# Antibody Fv variants against a putative phage-related repressor

The target was a putative phage-related repressor from Clostridiaceae.

Target sequence (residues cited without a prefix): MRPNKEYILELVNKNNWSQNKFAKKAGVSNATISRWTNGKRGAGSELIAGIIRAFPNESINKLFFL

Starting Fv (heavy chain H: and light chain L:, each numbered sequentially): VH: QVQLVQSGAEVKKPGASVKVSCKASGYTFDFYLIHWVRQAPGQGLEWMGRIFVFRGTTKYAPRLQDRVTMTRDTSTSTVYMELSSLRSEDTAVYYCARTFFEIQYYWGQGTTVTVSS VL: DVVMTQSPLSLPVTLGQPASISCKSSQSLLDSDGDNYLNWFQQRPGQSPRRLIYEATQRDSGVPDRFSGSGSGTDFTLKISRVEAEDVGVYYCMQTYKGALTFGQGTRLEIK

Backbone model:
Amino acid sequence: MRPNKEYILELVNKNNWSQNKFAKKAGVSNATISRWTNGKRGAGSELIAGIIRAFPNESINKLFFL
Amino acid sequence: QVQLVQSGAEVKKPGASVKVSCKASGYTFDFYLIHWVRQAPGQGLEWMGRIFVFRGTTKYAPRLQDRVTMTRDTSTSTVYMELSSLRSEDTAVYYCARTFFEIQYYWGQGTTVTVSS
Amino acid sequence: DVVMTQSPLSLPVTLGQPASISCKSSQSLLDSDGDNYLNWFQQRPGQSPRRLIYEATQRDSGVPDRFSGSGSGTDFTLKISRVEAEDVGVYYCMQTYKGALTFGQGTRLEIK
């Protein structure tokens, strides 16, 4: 299960969320968000769960590539 | 270093259109927003709209939505703002500003557009 | 649209003294997580704007600690603890919470 980075970042931008805000919504560190967005690190299980938590009304099929 | 370089000054007549470009450099990543903000002589800042560069999706200030169009060319990392049906009141400095996650705003140098008969 | 109202519009200050600028919004900028969608920008003469403060209280990178933001909901304040000559310019608040993004009218800070 791999996050659809483009879609997730579009949702963040639509809400005008800061990195701190996204991290708060996802329950992960700012560093985790930064490393993922910069491509330096793939998404671990905590970030995957965090993305679901941040967007509870979004379909898994839109948030992730299966 | 992130840089935004805008196209040069323009002189236009009322009723014409103007298209201002904003070229971004210093990033290989294209998930950023470009805002357009203008400032008439001696006046405050007015937000015109924004574009999410990757998807090309836009949001415009309601006051301008019938006259403004924002587009992008991802191959050249360039965003365009076009304002039609120009009037003297559109005389201003036009700025583009780039943000990602609302973390930092990087501003272009500004483009002076003069609308005079 | 959310209307942003600044006061004062002109602010003459003695060098080395504090300055305080008020910004009021027509709607609350506070979300359910307790975050305020309020920014402060500085525009020095002849320059592009520069963000100073985001989320009402957070200094942007490279902004001196003499700048501080406070407030919540509809009432916000930018403070400069000791004004320096380089602080001359116009200061704008801006909201990013609802609808179109909107600026305050600006506050012109001058050394008297």

Binding was never measured, and all structures and outcomes below are computational predictions.

## Round 1: Glutamate in place of L:Asp35

Glutamate in place of L:Asp35, in CDR-L1, was likely a setback relative to the starting design, which remained the incumbent. The aspartate formed salt bridges with Lys21 and Lys24, whereas the glutamate could not be placed reliably. Since the charge was conserved, side-chain length may have mattered.

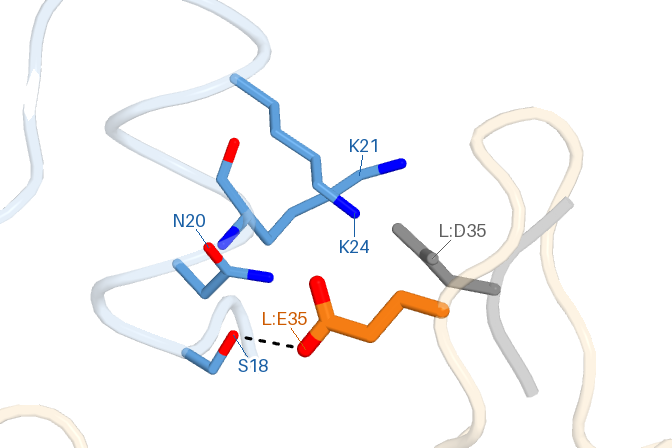
Glutamate (orange) in place of L:Asp35 (gray), with target residues Ser18, Asn20, Lys21 and Lys24 in blue. In every panel, a dashed line is a polar contact in that particular model; the discussion ignores those that don't recur across predictions.

## Round 2: Tyrosine in place of H:Arg55

Tyrosine in place of H:Arg55, in CDR-H2, gave a variant predicted to bind far more tightly than the incumbent. The arginine lay against Glu10 and formed a salt bridge with it. Tyrosine gave up the charge pair but packed across Glu6, Tyr7 and Glu10, and H:Arg50 gained a hydrogen bond to the Asn13 backbone. Broader coverage of this helix probably outweighed the salt bridge, and the substitution was carried forward.

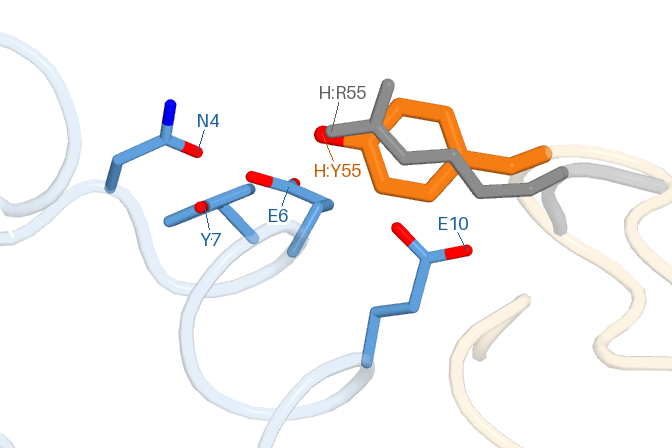
Tyrosine in place of H:Arg55, with target residues Glu6, Tyr7 and Glu10.

## Round 3: Serine in place of H:Phe101

In the modelled complex, the variant with serine in place of H:Phe101, in CDR-H3, bound far less favorably than the incumbent. The phenylalanine contacted Leu9, Val12, Gln19, Phe22, Ile33 and Thr37, and shared a backbone-to-backbone hydrogen bond with Gln19. Serine only grazed Ser18 and Gln19. H:Glu102 picked up contact with Gln19, but the bond from H:Arg50 to Asn13 disappeared. Vacating a largely hydrophobic site was the probable cost.

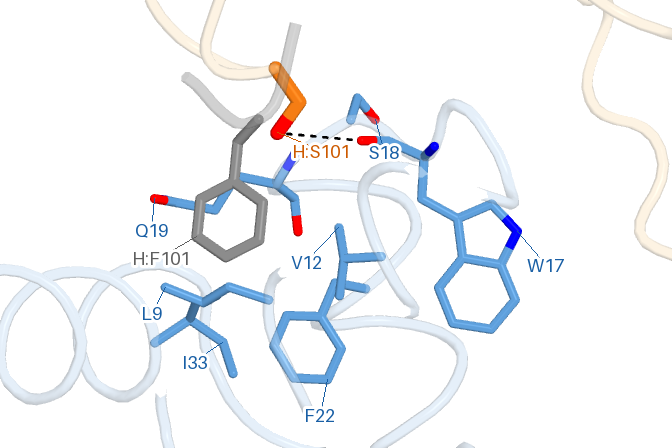
Serine in place of H:Phe101, with target residues Leu9, Val12, Gln19, Phe22 and Ile33.

## Round 4: Glutamine in place of H:Phe101

Glutamine in place of H:Phe101 was likely a step back from the incumbent. It preserved the backbone bond to Gln19 and packing against Val12 and Gln19, but lost Leu9, Phe22, Ile33 and Thr37. H:Arg50 again released Asn13. A flexible polar amide appeared to be a poor substitute for the ring among these mostly nonpolar side chains.

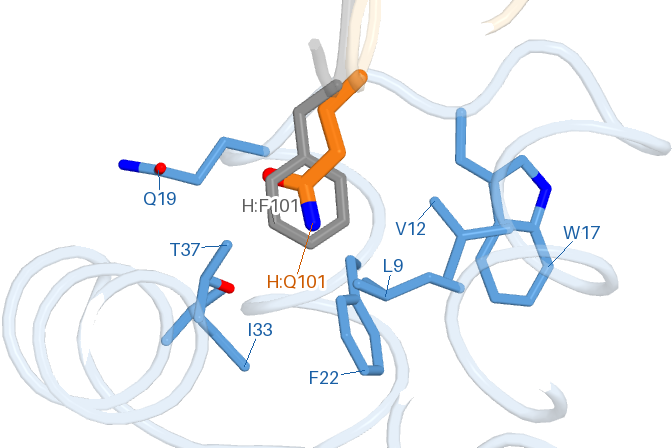
Glutamine in place of H:Phe101, with target residues Leu9, Val12, Gln19, Phe22, Ile33 and Thr37.

## Round 5: Valine in place of H:Thr57

Valine in place of H:Thr57, in CDR-H2, produced a binder predicted to be looser than the incumbent. The threonine was hydrogen-bonded to Glu10, which valine only brushed. The two side chains are similar in shape, so exchanging the hydroxyl for a methyl group beside a carboxylate probably explained the result.

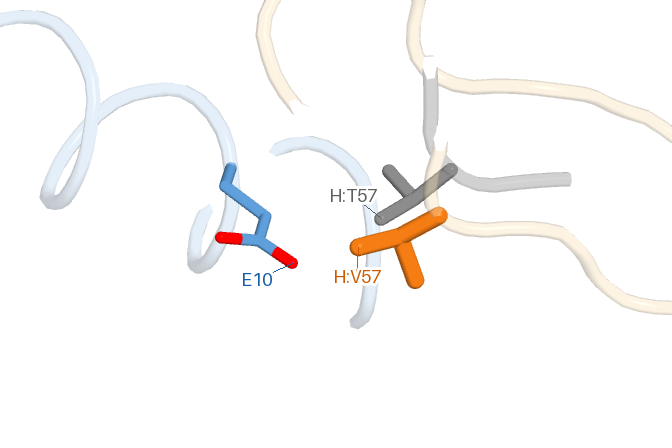
Valine in place of H:Thr57, with target residue Glu10.

## Round 6: Threonine in place of H:Phe101

In the computed complex, the variant with threonine in place of H:Phe101 bound less favorably than the incumbent. Threonine retained contact with Leu9, Val12 and Gln19, along with the backbone bond, but did not reach Phe22, Ile33 or Thr37. The bond between H:Arg50 and Asn13 was also lost. Like glutamine, it preserved part of the packing, which may be why both suffered less than serine.

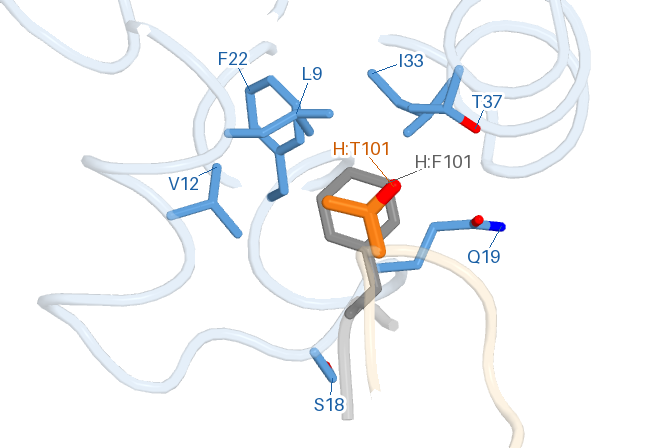
Threonine in place of H:Phe101, with target residues Leu9, Val12, Gln19, Phe22, Ile33 and Thr37.

## Round 7: Methionine in place of L:Tyr54

Methionine in place of the framework residue L:Tyr54 was likely an improvement, and it joined H:Tyr55 in the incumbent. The tyrosine had rested against Ser18 and hydrogen-bonded to Asn20, while methionine made only marginal contact with Ser18. The contacts did not explain the gain.

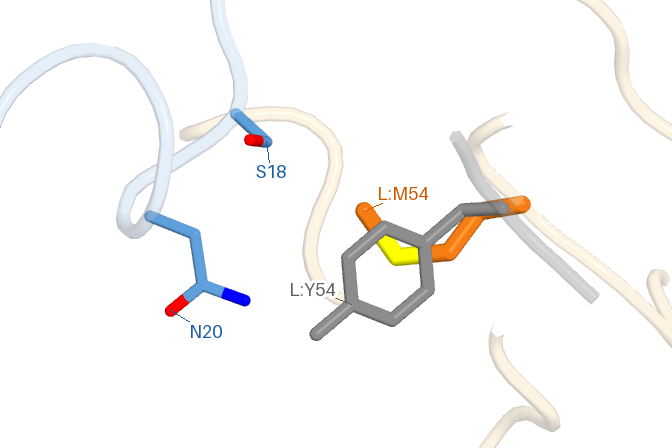
Methionine in place of L:Tyr54, with target residues Ser18 and Asn20.

## Round 8: Aspartate in place of H:Phe31

Aspartate in place of H:Phe31, in CDR-H1, yielded a binder predicted to be tighter than the incumbent. The phenylalanine packed against Lys5, Glu6 and Leu9. Aspartate kept the Leu9 contact and formed a salt bridge with Lys5, although it also brought a negative charge close to Glu6. A polar partner for Lys5 apparently more than offset any repulsion, and the substitution was retained.

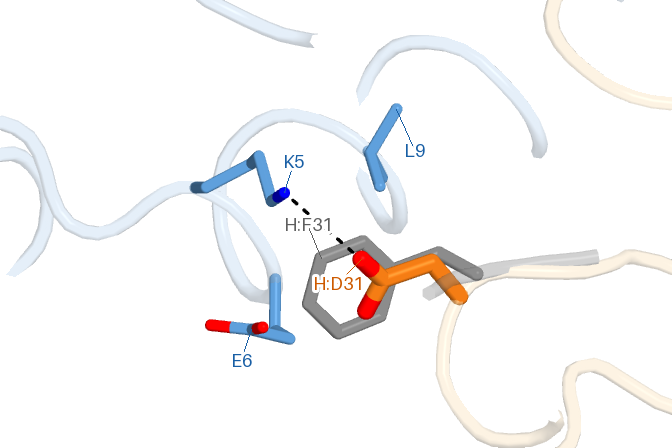
Aspartate in place of H:Phe31, with target residues Lys5, Glu6 and Leu9.

## Round 9: Serine in place of H:Phe52

As modelled, the variant with serine in place of H:Phe52, in CDR-H2, bound less favorably than the incumbent. Ring packing against Leu9 and Glu10 gave way to a hydrogen bond with Glu10. H:Asp31 also left Lys5, Glu6 and Leu9, approached the like charge of Glu10 and made a backbone hydrogen bond to Asn13, while H:Asp30 took over the Lys5 salt bridge. The new polar contacts seemingly could not replace the lost nonpolar packing.

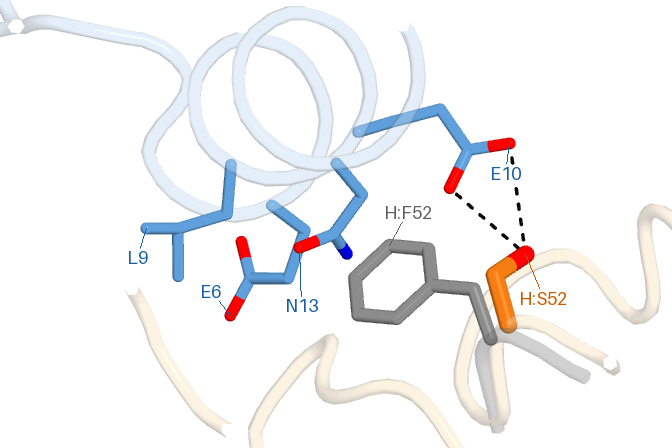
Serine in place of H:Phe52, with target residues Glu6, Leu9, Glu10 and Asn13.

## Round 10: Glycine in place of H:Glu102

Glycine in place of H:Glu102, in CDR-H3, was likely a wash, and the incumbent stood. The glutamate lay against Ser18, whereas glycine had no persistent contact with the target. This suggested that the side chain contributed little overall.

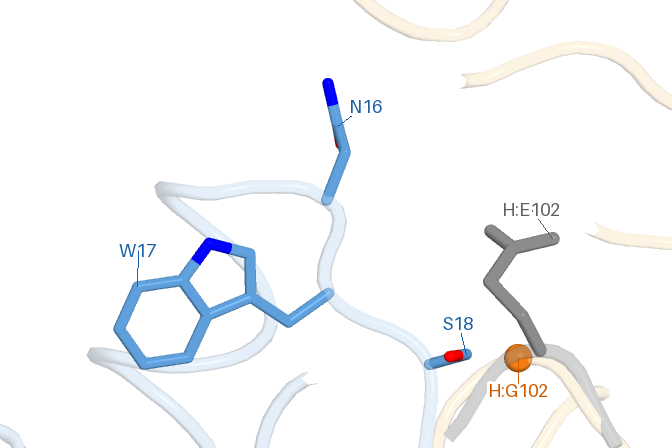
Glycine in place of H:Glu102, with target residues Asn16, Trp17 and Ser18.

## Round 11: Asparagine in place of H:Arg50

Asparagine in place of H:Arg50, in CDR-H2, gave a binder expected to be about as tight as the incumbent, and it was not adopted. The arginine hydrogen-bonded to Asn16 and the Asn13 backbone, while the shorter asparagine made no lasting contact. Those bonds may have done little more than repay the cost of displacing water.

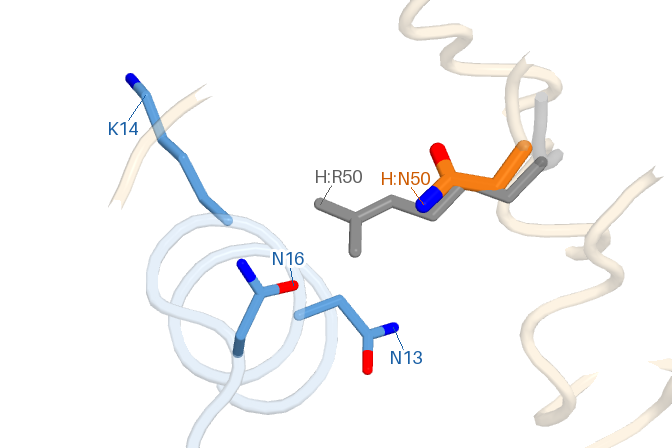
Asparagine in place of H:Arg50, with target residues Asn13, Lys14 and Asn16.

## Round 12: Arginine in place of H:Tyr55

In the predicted complex, the variant with arginine in place of H:Tyr55 bound less favorably than the incumbent. The reversion restored the Glu10 salt bridge but removed packing against Glu6 and Tyr7 and a hydrogen bond to the Tyr7 backbone. H:Asp31 no longer sat near the like charge of Glu6, yet this did not compensate. As in round 2, the helix appeared to prefer the broader aromatic contact.

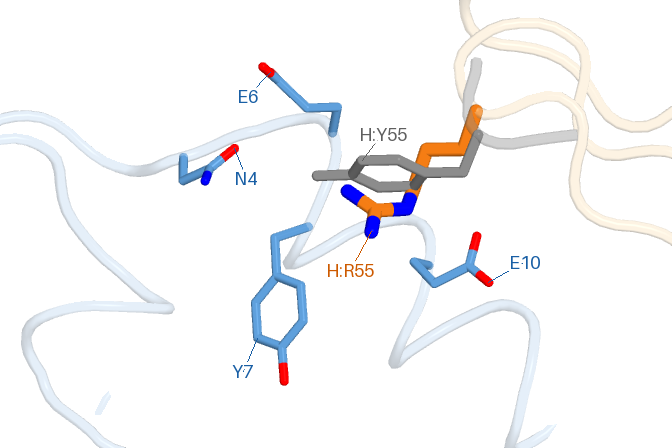
Arginine in place of H:Tyr55, with target residues Glu6, Tyr7 and Glu10.

## Round 13: Serine in place of H:Arg50

Serine in place of H:Arg50 was likely neutral, leaving the incumbent unchanged. The hydrogen bonds to Asn13 and Asn16 disappeared, and no stable contact replaced them. Agreement with round 11 suggested that they were dispensable, and that losing the Asn13 bond was not the main problem for the H:Phe101 variants.

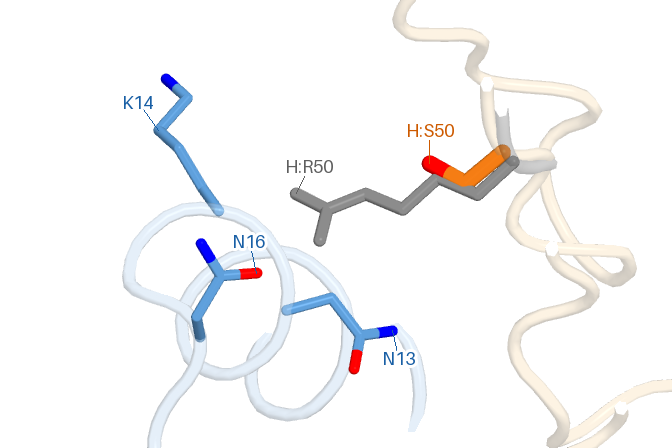
Serine in place of H:Arg50, with target residues Asn13, Lys14 and Asn16.

## Round 14: Histidine in place of H:Leu33

Histidine in place of H:Leu33, in CDR-H1, resulted in a binder predicted to be far looser than the incumbent. Both side chains packed against Asn13, and histidine added a hydrogen bond to it. L:Asp33 also gained packing against Lys25, and L:Tyr37 a hydrogen bond to Trp17. These additions did not account for the decline, though burying a more polar side chain may have been costly.

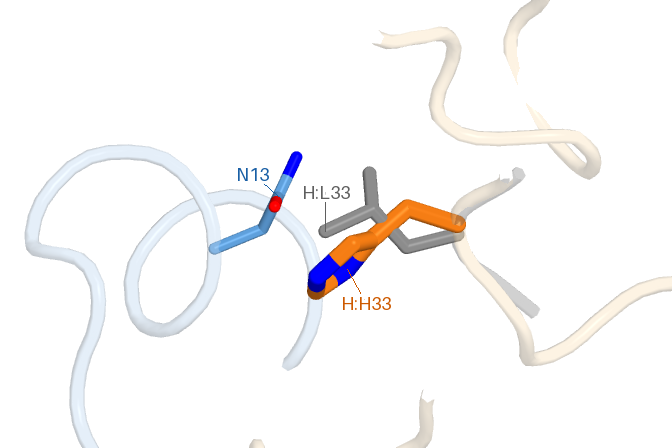
Histidine in place of H:Leu33, with target residue Asn13.

## Round 15: Aspartate in place of H:Leu33

When modelled with the target, the variant with aspartate in place of H:Leu33 bound far less favorably than the incumbent. Contact with Asn13 persisted and L:Tyr37 again bonded to Trp17, so the contacts offered no clear cause. With two differently shaped polar residues faring poorly, the position seemed to need leucine's hydrophobic character.

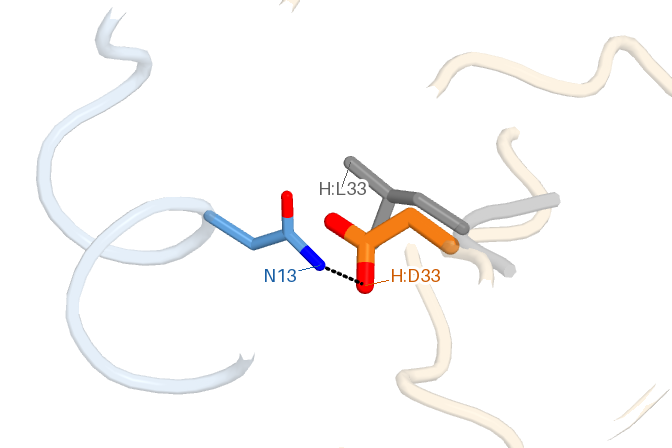
Aspartate in place of H:Leu33, with target residue Asn13.

## Round 16: Lysine in place of H:Phe52

Lysine in place of H:Phe52 was likely a large setback relative to the incumbent. The phenylalanine covered Leu9 and Glu10, but the lysine's position was too uncertain to assign contacts, including any pairing with Glu10. Together with the serine result, this pointed to a need for nonpolar packing here.

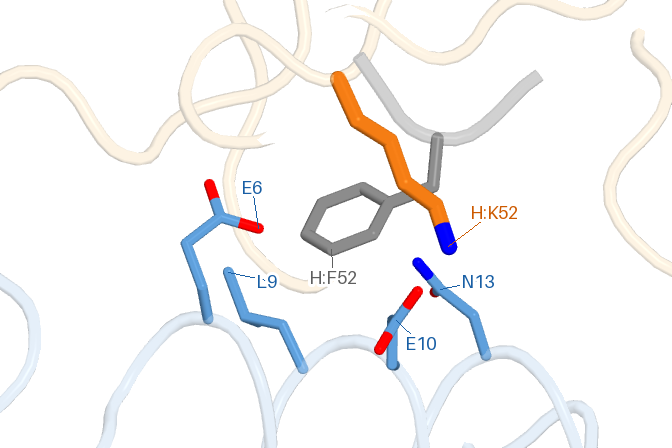
Lysine in place of H:Phe52, with target residues Glu6, Leu9, Glu10 and Asn13.

## Round 17: Glutamine in place of H:Asp31

Glutamine in place of H:Asp31 gave a binder computed to be about as tight as the incumbent, which was kept. Glutamine gave up the Lys5 salt bridge and the Leu9 contact, but packed against Lys5 and hydrogen-bonded to both Lys5 and Glu6. These interactions, with relief of the repulsion from Glu6, plausibly balanced the losses.

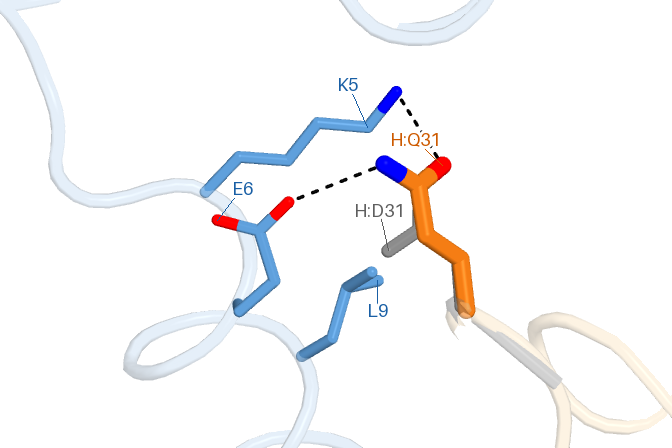
Glutamine in place of H:Asp31, with target residues Lys5, Glu6 and Leu9.

## Round 18: Alanine in place of L:Asp31

In the modelled complex, the variant with alanine in place of L:Asp31, in CDR-L1, bound less favorably than the incumbent. The aspartate formed a salt bridge with Lys21, and alanine made no sustained contact. That charge pair appeared to matter even though L:Asp33 and L:Asp35 engaged the same lysine.

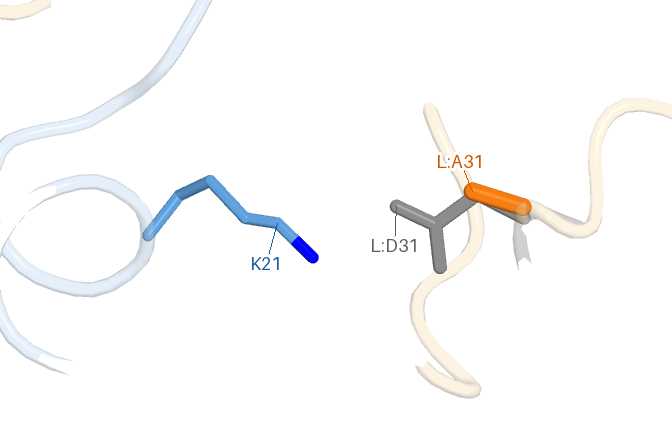
Alanine in place of L:Asp31, with target residue Lys21.

## Final design and target preferences

The best design was the incumbent from round 8, with tyrosine in place of H:Arg55, methionine in place of L:Tyr54 and aspartate in place of H:Phe31. It was predicted to bind far better than the start, and its interface was modelled with confidence.

Final Fv: VH: QVQLVQSGAEVKKPGASVKVSCKASGYTFDDYLIHWVRQAPGQGLEWMGRIFVFYGTTKYAPRLQDRVTMTRDTSTSTVYMELSSLRSEDTAVYYCARTFFEIQYYWGQGTTVTVSS VL: DVVMTQSPLSLPVTLGQPASISCKSSQSLLDSDGDNYLNWFQQRPGQSPRRLIMEATQRDSGVPDRFSGSGSGTDFTLKISRVEAEDVGVYYCMQTYKGALTFGQGTRLEIK

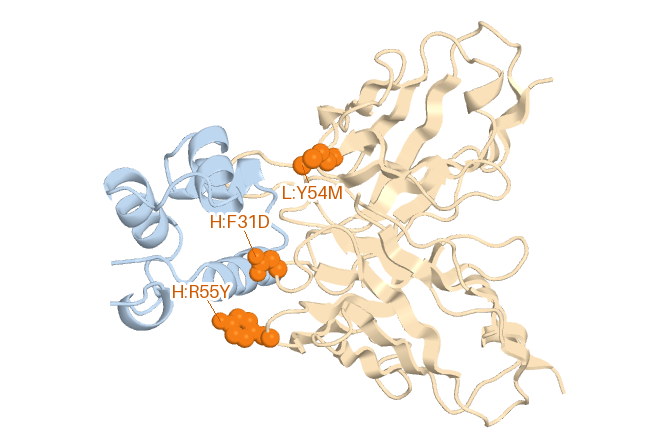
The final complex, with the target in pale blue, the binder in pale orange and side chains that differ from the start as orange spheres.

The predictions favored an aromatic core on the heavy chain. H:Phe101 occupied the site lined by Leu9, Val12, Phe22 and Ile33, while H:Phe52 and H:Tyr55 covered the helix from Glu6 to Glu10. Around this core, they favored nonpolar H:Leu33 against Asn13, the hydroxyl of H:Thr57 beside Glu10, and aspartate or glutamine at H:31 facing Lys5.

On the light chain, they favored short acidic side chains opposite Lys21, Lys24 and Lys25. Substitutions supported this at L:Asp31 and L:Asp35, whereas the case for L:Asp33 rested on contacts alone. Methionine was preferred to tyrosine at L:54 for unclear reasons.

H:Arg50 and H:Glu102 tolerated smaller residues. The changes to avoid, according to the predictions, were trading the core aromatics or H:Leu33 for polar or charged side chains, even when a hydrogen bond or salt bridge resulted, removing the H:Thr57 hydroxyl, and neutralizing or lengthening the lysine-facing aspartates of CDR-L1.